User: The target is a PilZ domain-containing protein from Thalassobacillus: MYYRRNEAFRYSFEPNLAAKFIANTSEQTKGELHILDISLHGMKVNLPAHPYQKGDKIFIQFMLVNQQFDVDGEIVWLKPLGKKVQAGVQLSTTESVRKQLVDQLKVYAKKKNDSAG
The starting nanobody is: EVQLVESGGGLVQAGGSLRLSCAASGFTFSRALFTWYRQAPGKEREWVAAIFPSGATSYADSVKGRFTISRDNSKNTVYLQMNSLKPEDTAVYYCNVHRFVSISDILDYWGQGTQVTVSS

Modelled complex:
């Protein structure tokens, strides 16, 4: 994981990061999702199959190393993939949360690389 | 211990207004997702309004433009301002907070509810 002056920050999880979610669909859907990648203002996720709509609000909880993150956002695109739905989520985070996210992603990436060695 | 206490319900004429309150304790208020639900006699409980940690709000179609959810972090209290009330809004209103206790488990905490009755 890295950030370049001329490029958007983005981290891809391998394996995908498990998280909990609550989405405000017509009946409020909750369960587990997997985060494929994350940037300062967005996520790509795999959701369990459900008729989500663009504009649905979503609350997501995940752990990085030693820190829990509770973030909310809005589904901005959807791609049905059979038994799951891939989605883009635009996050509504504060600058403080974004700084914490970057710091913890750097720690997470370092620990991942050390374990691979 | 998580506690949610609703208040502000009552009897009101159609077209009137009420403000519900939900006093919360026993968890980090500012990081929680709060949802107002309601349950009319013989019907299933349904969500009506939610407020996210960011301050973003979400509303069920049946209440959009009439209800406003808000919160005051200094008082650990969530509010539901209900305007232009209709008889079909008659229900027990519940405050709920969602807490994630594990990756596989979400616990819901509920208040005891407050009755809202809208007469024609």
């Amino acid at each position: 994981m890295y950030y370049r002056r001329n490029e958007a920050f983005r981290y891809s999880f391998e394996p995908n990061l498990a998280a909990k979610f609550i989405a405000n669909t017509s009946e409020q859907t909750k369960g587990e999702l997997h985060i494929l990648d994350i940037s300062l203002h967005g996520m790509k996720v795999n959701l369990p199959a459900h008729p989500y709509q663009k504009g649905d609000k979503i609350f997501i909880q995940f752990m990085l190393v030693n820190q829990q993150f509770d973030v909310d956002g809005e589904i901005v695109w959807l791609k049905p993939l059979g038994k799951k739905v891939q989605a883009g989520v635009q996050l509504s985070t504060t600058e403080s949360v974004r700084k914490q996210l970057v710091d913890q992603l750097k720690v997470y990436a370092k620990k991942k690389n050390d374990s691979a060695g | 211990e998580v506690q949610l206490v609703e208040s502000g319900g009552g009897l009101v004429q159609a077209g009137g207004s009420l403000r519900l309150s939900c006093a919360a304790s026993g968890f980090t208020f500012s990081r929680a997702l709060f949802t107002w639900y309601r349950q009319a006699p013989g019907k299933e409980r349904e969500w009506v309004a939610a407020i996210f940690p960011s301050g973003a709000t979400s509303y069920a179609d049946s209440v959009k433009g009439r209800f406003t959810i808000s919160r005051d972090n200094s008082k650990n209290t969530v509010y539901l301002q209900m305007n232009s009330l209709k008889p079909e809004d008659t229900a027990v209103y519940y405050c709920n907070v969602h807490r994630f206790v594990s990756i596989s488990d979400i616990l819901d905490y509920w208040g005891q509810g407050t009755q809202v009755t809208v007469s024609s």
How does it sit?

Expert: It lies across several target strands. All structures and binding outcomes here are computed, not measured. Numbering is sequential along each chain, not an antibody scheme.

The binder's Leu33 in CDR1, Phe52 and Pro53 in CDR2, and Phe100 and Ile106 in CDR3 cover a hydrophobic patch around target Ile22 and Phe59. Binder Arg31 and Asp108 form salt bridges with target Asp70 and Lys30, respectively. Binder Ser54 hydrogen-bonds to target Asp72, and Tyr37 and His98 to target Gln28, while framework Trp47 rests on the target's Thr25–Glu27 loop.

User: What does Phe100→Glu + Ile103→Val + Asp105→Trp do in CDR3?

Expert: Computed binding goes down. Phe100 packs against target Lys20, Ile22, Phe59 and Gln61, whereas glutamate only makes a backbone hydrogen bond to target Gln68. Val103 lets go of target Ala19 and Lys20. Trp105 gains packing nearby, apparently too little to compensate.

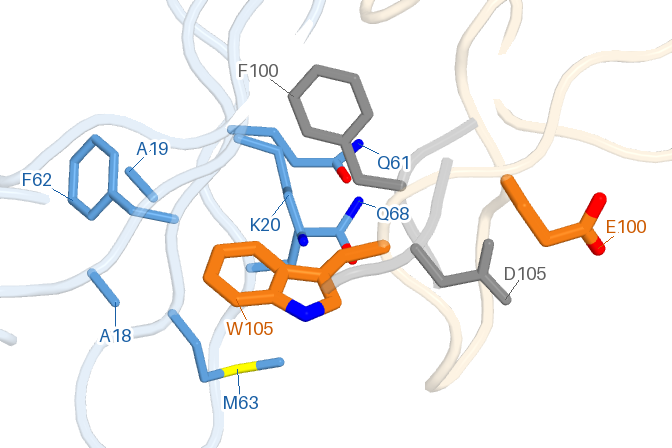
Phe100→Glu and Asp105→Trp near target Lys20, Gln61 and Gln68, with the old binder overlaid on the new pose: old side chains gray, new ones orange, target residues blue. Only one of the repeated predictions is pictured each time, with dashes for its possible hydrogen bonds; a bond that most other predictions lack is treated as absent in the text.

User: And Phe52→Trp + Ser58→Asn in CDR2?

Expert: A large predicted loss, with no reliable pose. In the parent sequence, Phe52 fits against target Lys57, Phe59 and Asp72, and Ser58 also touches that lysine. Larger side chains may crowd this area.

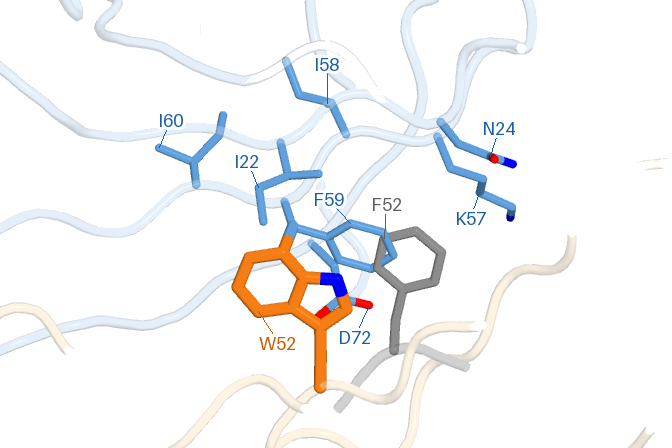
Phe52→Trp beside target Lys57, Phe59 and Asp72.

User: What about Phe52→Met + Asp108→Ser?

Expert: This mutant is expected to be a weaker binder. Methionine still reaches target Lys57 and Asp72 but misses Phe59, and serine gives up the salt bridge to target Lys30. Losing either the aromatic packing or the charge pair could account for it.

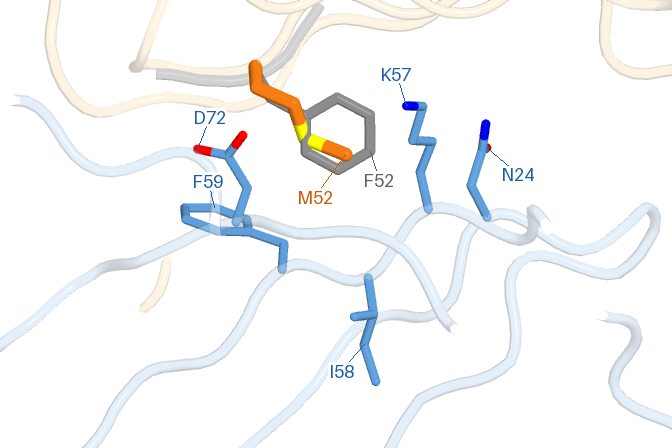
Phe52→Met with target Lys57, Phe59 and Asp72.

User: How does Ser58→His + Phe100→Arg + Ile106→Val fare?

Expert: The calculation strongly disfavors it and cannot place it with confidence. Arginine puts a charge where Phe100 covers hydrophobic surface, valine shortens a side chain touching target Ile22, and histidine adds bulk by target Lys57. Any could contribute.

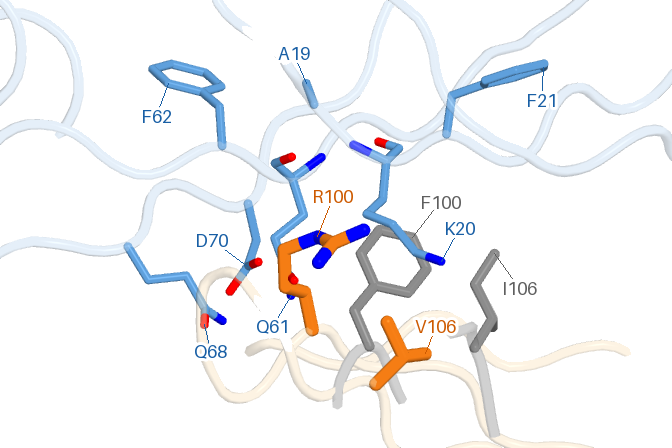
Phe100→Arg and Ile106→Val, overlaid on the parent pose, near target Lys20, Phe21 and Gln61.

User: Next, Leu33→Phe + Ser58→Arg + Asp108→Glu?

Expert: It is predicted to impair binding severely, leaving the pose uncertain. Phenylalanine may not fit where Leu33 meets target Ile22 and Phe59, and arginine could repel target Lys57. Glu108 preserves the negative charge.

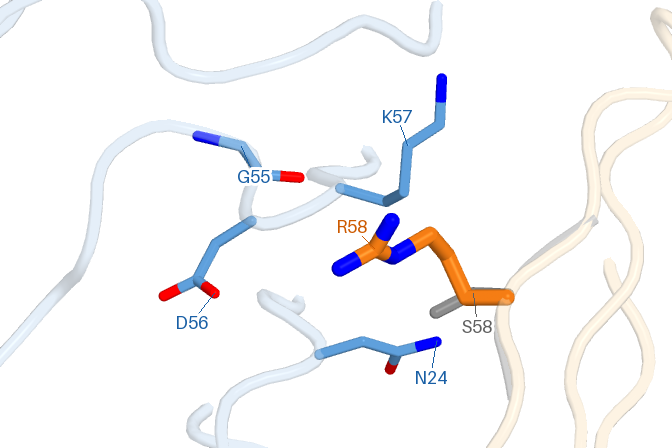
Ser58→Arg, overlaid on the parent pose, near target Asn24, Asp56 and Lys57.

User: What happens with Phe52→Leu + Ile106→Gln?

Expert: Computed binding drops sharply, and no convincing pose emerges. Leucine lacks the flat ring that meets target Phe59, while glutamine brings a polar group toward target Ile22. Both plausibly weaken the hydrophobic contact.

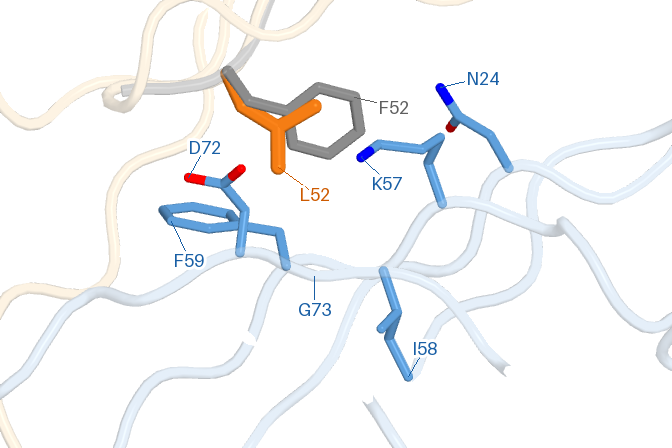
Phe52→Leu near target Lys57, Phe59 and Asp72.

User: And His98→Asn + Ser104→Gly in CDR3?

Expert: A predicted gain, making this the new parent sequence. Like histidine, Asn98 touches target Ile22 and hydrogen-bonds to Gln28; position 104 remains peripheral. Binder Phe100 now also reaches target Ile60 and Asp70, although Arg31 and Trp47 lose hydrogen bonds to the target backbone. The smaller residues may let CDR3 settle better, but neither can be credited alone.

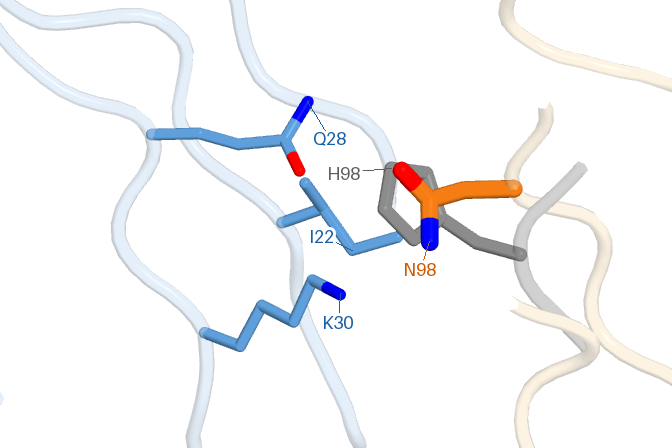
His98→Asn with target Ile22, Gln28 and Lys30.

User: From there, Ser54→Asp + Ile103→Thr + Gly104→Val?

Expert: It is expected to be a much weaker binder, with no dependable pose. Aspartate could repel target Asp72, Ser54's hydrogen-bond partner. Threonine makes the side chain against target Gln61 and Met63 more polar, and valine may restrict the loop.

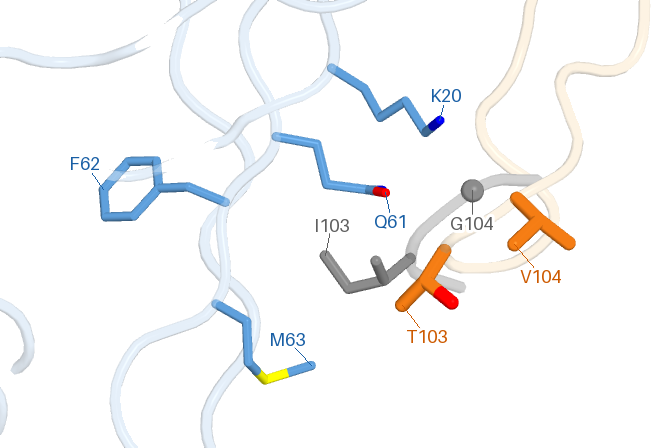
Ile103→Thr and Gly104→Val near target Lys20, Gln61 and Met63.

User: What about Phe52→Glu + Phe100→Asp + Ile103→Met?

Expert: The predicted loss is large, and the placement is unresolved. Both rings on target Phe59 become acids, near target Asp72 and Asp70. Lost packing and charge repulsion are likely causes, obscuring any effect of Met103.

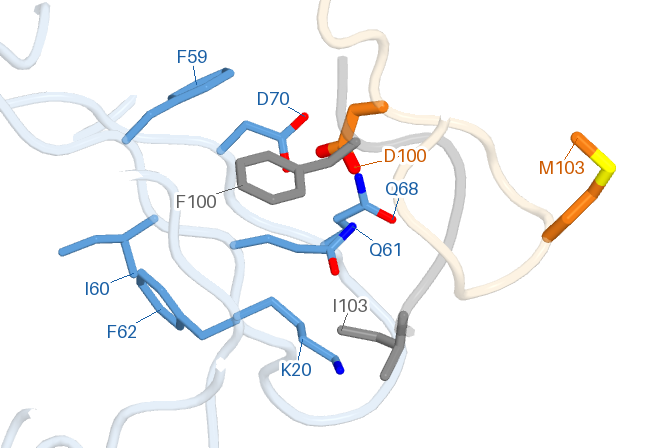
Phe100→Asp and Ile103→Met, overlaid on the parent pose, near target Phe59, Gln61 and Asp70.

User: How about Ala50→Val + Pro53→Lys in CDR2?

Expert: This is heavily disfavored by the calculation, which finds no trustworthy pose. Ala50 only grazes target Asn24, while Pro53 rests on target Phe59. Lysine may sacrifice that packing and the loop's rigidity.

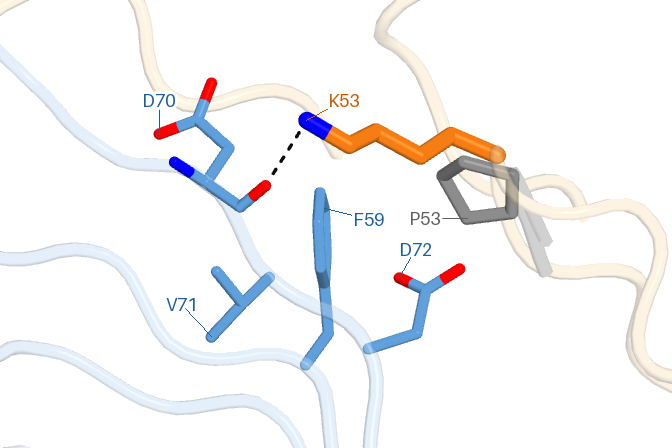
Pro53→Lys near target Phe59, Asp70 and Asp72.

User: And Arg31→Lys + Val101→Gly + Asp108→Glu?

Expert: Computed binding goes up, and all three substitutions carry forward. Gly101 makes a backbone hydrogen bond to target Gln61, which valine only brushed. Glu108 keeps the salt bridge to target Lys30. Position 31, by now only skimming target Phe59, stays marginal. Binder Trp47 also regains contact with target Thr25 and Glu27. The new backbone bond may help, though its effect isn't isolated.

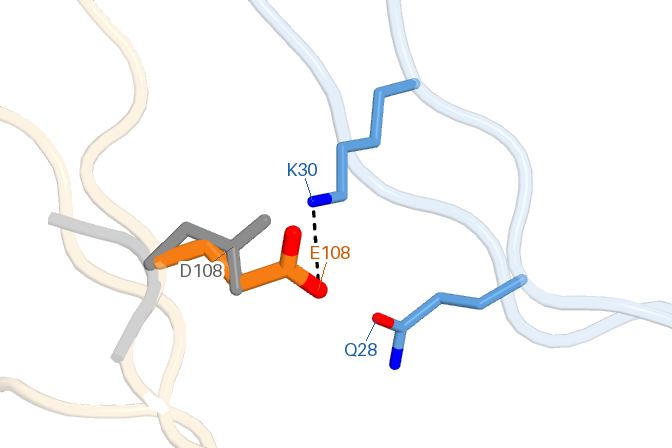
Asp108→Glu with target Gln28 and Lys30.

User: What does Phe52→Val + Gly101→Asp + Gly104→Ser do?

Expert: It is predicted to impair binding greatly. Valine retains only target Asp72, losing the ring's contacts with Lys57, Ile58 and Phe59. Asp101 keeps the backbone bond to target Gln61 and Ser104 adds a hydrogen bond there, so lost packing seems the likelier cause.

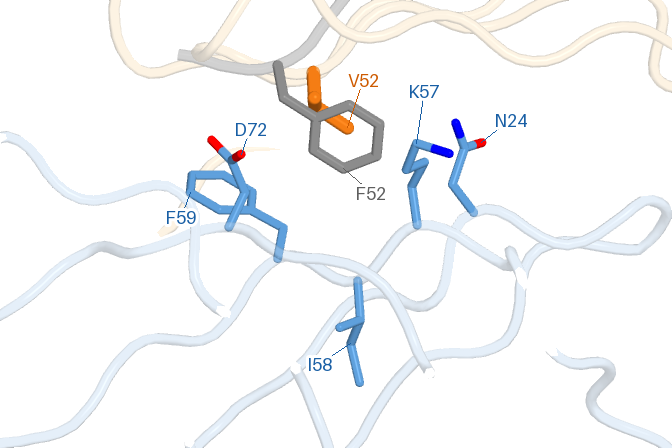
Phe52→Val beside target Lys57, Phe59 and Asp72.

User: Next, Thr35→Asp + Thr57→Arg + Glu108→Lys?

Expert: Computed binding falls steeply. Lys108 trades the salt bridge with target Lys30 for a hydrogen bond to Gln28, and binder Asn98 loses its bonds to both. The charge reversal probably disrupts this network. In CDR1, Asp35 keeps threonine's bond to target Gln28 and adds Asn24; CDR2's position 57 stays peripheral.

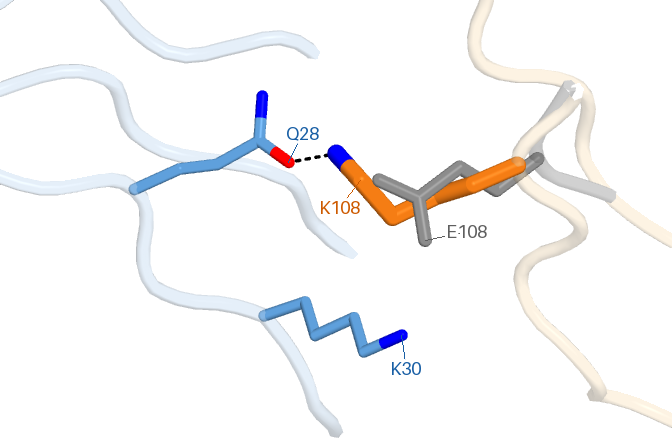
Glu108→Lys near target Gln28 and Lys30.

User: And Leu33→Thr + Ser102→Val?

Expert: A much weaker binder is expected. Leucine spans target Ile22 and Phe59, but the shorter threonine reaches only Ile22, which may loosen the central packing. In CDR3, Val102 loses serine's faint contact with target Gln68.

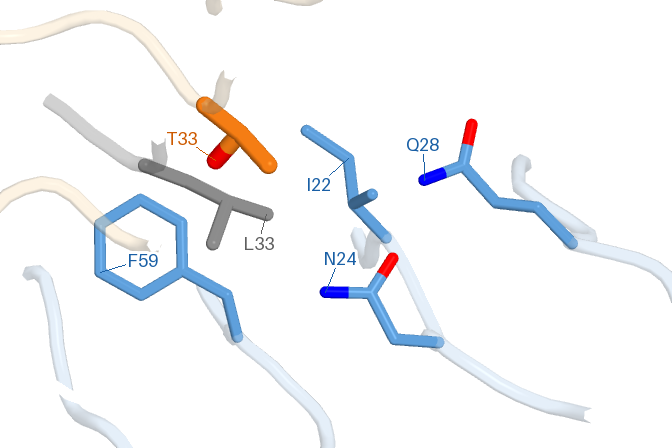
Leu33→Thr with target Ile22 and Phe59.

User: What about Asn98→Ile + Phe100→Met + Glu108→Trp?

Expert: A large predicted loss, without a credible pose. Isoleucine cannot make asparagine's side-chain hydrogen bonds to target Gln28 and Lys30, tryptophan cannot form the salt bridge, and methionine lacks Phe100's broad ring. Their separate costs are unknown.

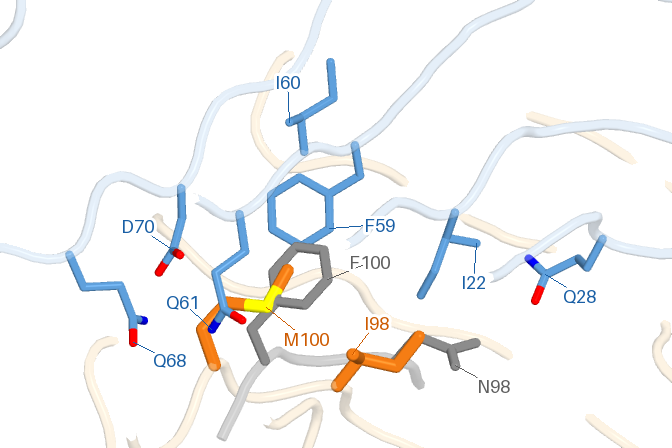
Phe100→Met and Asn98→Ile near target Ile22, Gln28 and Phe59.

User: How does Thr35→Gly + Gly101→Leu + Ile106→Val fare?

Expert: The calculation disfavors it by a wide margin. Gly35 loses the hydrogen bond to target Gln28, though binder Asn96 picks one up. Val106 only skims target Ile22 and Lys30, where isoleucine packs. Leu101 keeps the backbone bond to target Gln61, so the shortened side chains may matter more.

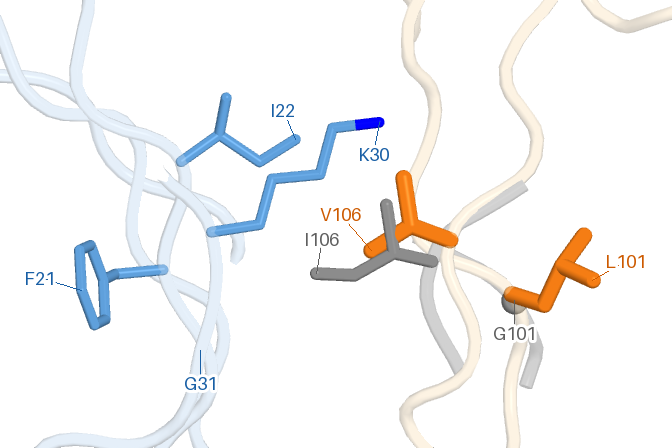
Ile106→Val and Gly101→Leu, with target Ile22 and Lys30.

User: And Leu33→Met + Ser54→Tyr + Gly104→Trp?

Expert: Computed binding goes far down. Met33 keeps target Ile22 but swaps Phe59 for Asn24. Tyr54 packs on target Phe59, Asp70 and Asp72 but forfeits serine's hydrogen bonds, and Trp104 makes little contact. New CDR3 backbone bonds to target Lys20 apparently cannot offset the losses.

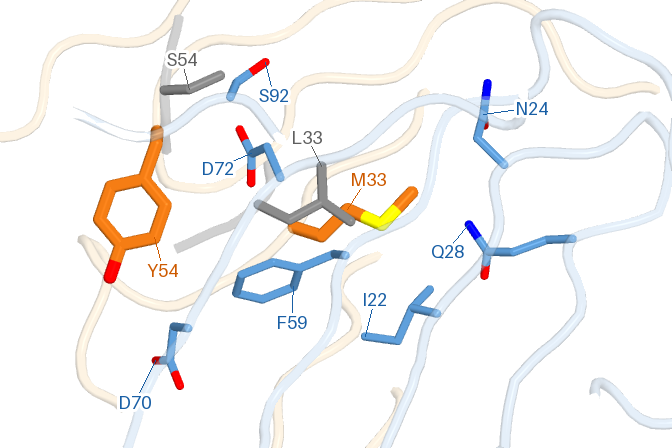
Ser54→Tyr and Leu33→Met near target Ile22, Phe59 and Asp72.

User: What about Ser54→Thr + Ser102→Val?

Expert: It is predicted to impair binding substantially. Threonine keeps a side-chain hydrogen bond to target Asp72 but loses the backbone one, and Val102 again has no lasting contact. Binder Trp47 and Phe100 also shed contacts. These modest changes don't fully explain so large a drop, and Val102, shared with another disfavored mutant, may contribute.

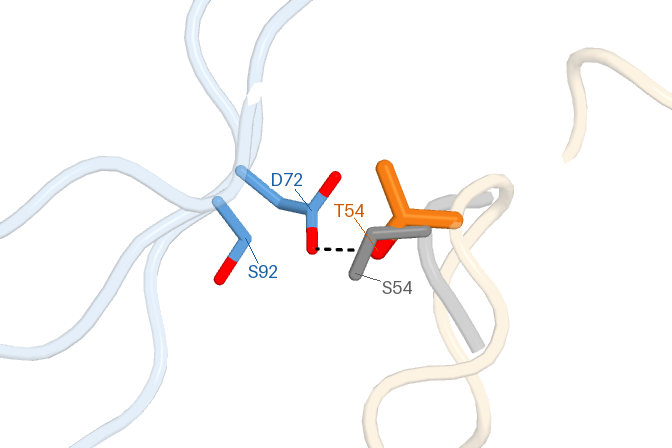
Ser54→Thr with target Asp72 and Ser92.

User: Which design comes out best overall?

Expert: The one carrying Arg31→Lys + His98→Asn + Val101→Gly + Ser104→Gly + Asp108→Glu. It has a confidently modelled interface and a large predicted gain over the start.
Its sequence is: EVQLVESGGGLVQAGGSLRLSCAASGFTFSKALFTWYRQAPGKEREWVAAIFPSGATSYADSVKGRFTISRDNSKNTVYLQMNSLKPEDTAVYYCNVNRFGSIGDILEYWGQGTQVTVSS

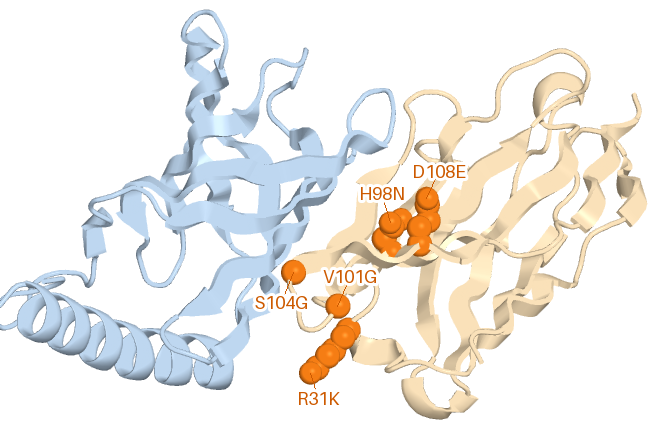
The whole final complex, with the target pale blue, the binder pale orange and side chains that differ from the start as orange spheres.

User: So what does this target want from a binder?

Expert: The predictions favor a close hydrophobic fit over target Ile22 and Phe59, supplied by binder Leu33, Phe52, Pro53, Phe100 and Ile106. Every mutant replacing one of these is disfavored, even with similar side chains, though substitutions always come in groups and individual effects remain inferences.

Around that core, they favor small polar partners: binder Ser54 for target Asp72, Thr35 for target Gln28, and Asn98 for target Gln28 and Lys30, with an acid at 108 facing that lysine. Framework Tyr37 and Trp47 hold the same edge. Glycines at 101 and 104 accompany the predicted gains, perhaps by helping CDR3 settle near target Gln61.

The calculations argue against putting charges in the hydrophobic core, shortening its side chains, enlarging Ser54 or Ser58, or removing the negative charge at 108. In these models, extra contacts at the rim do not make up for a disturbed center.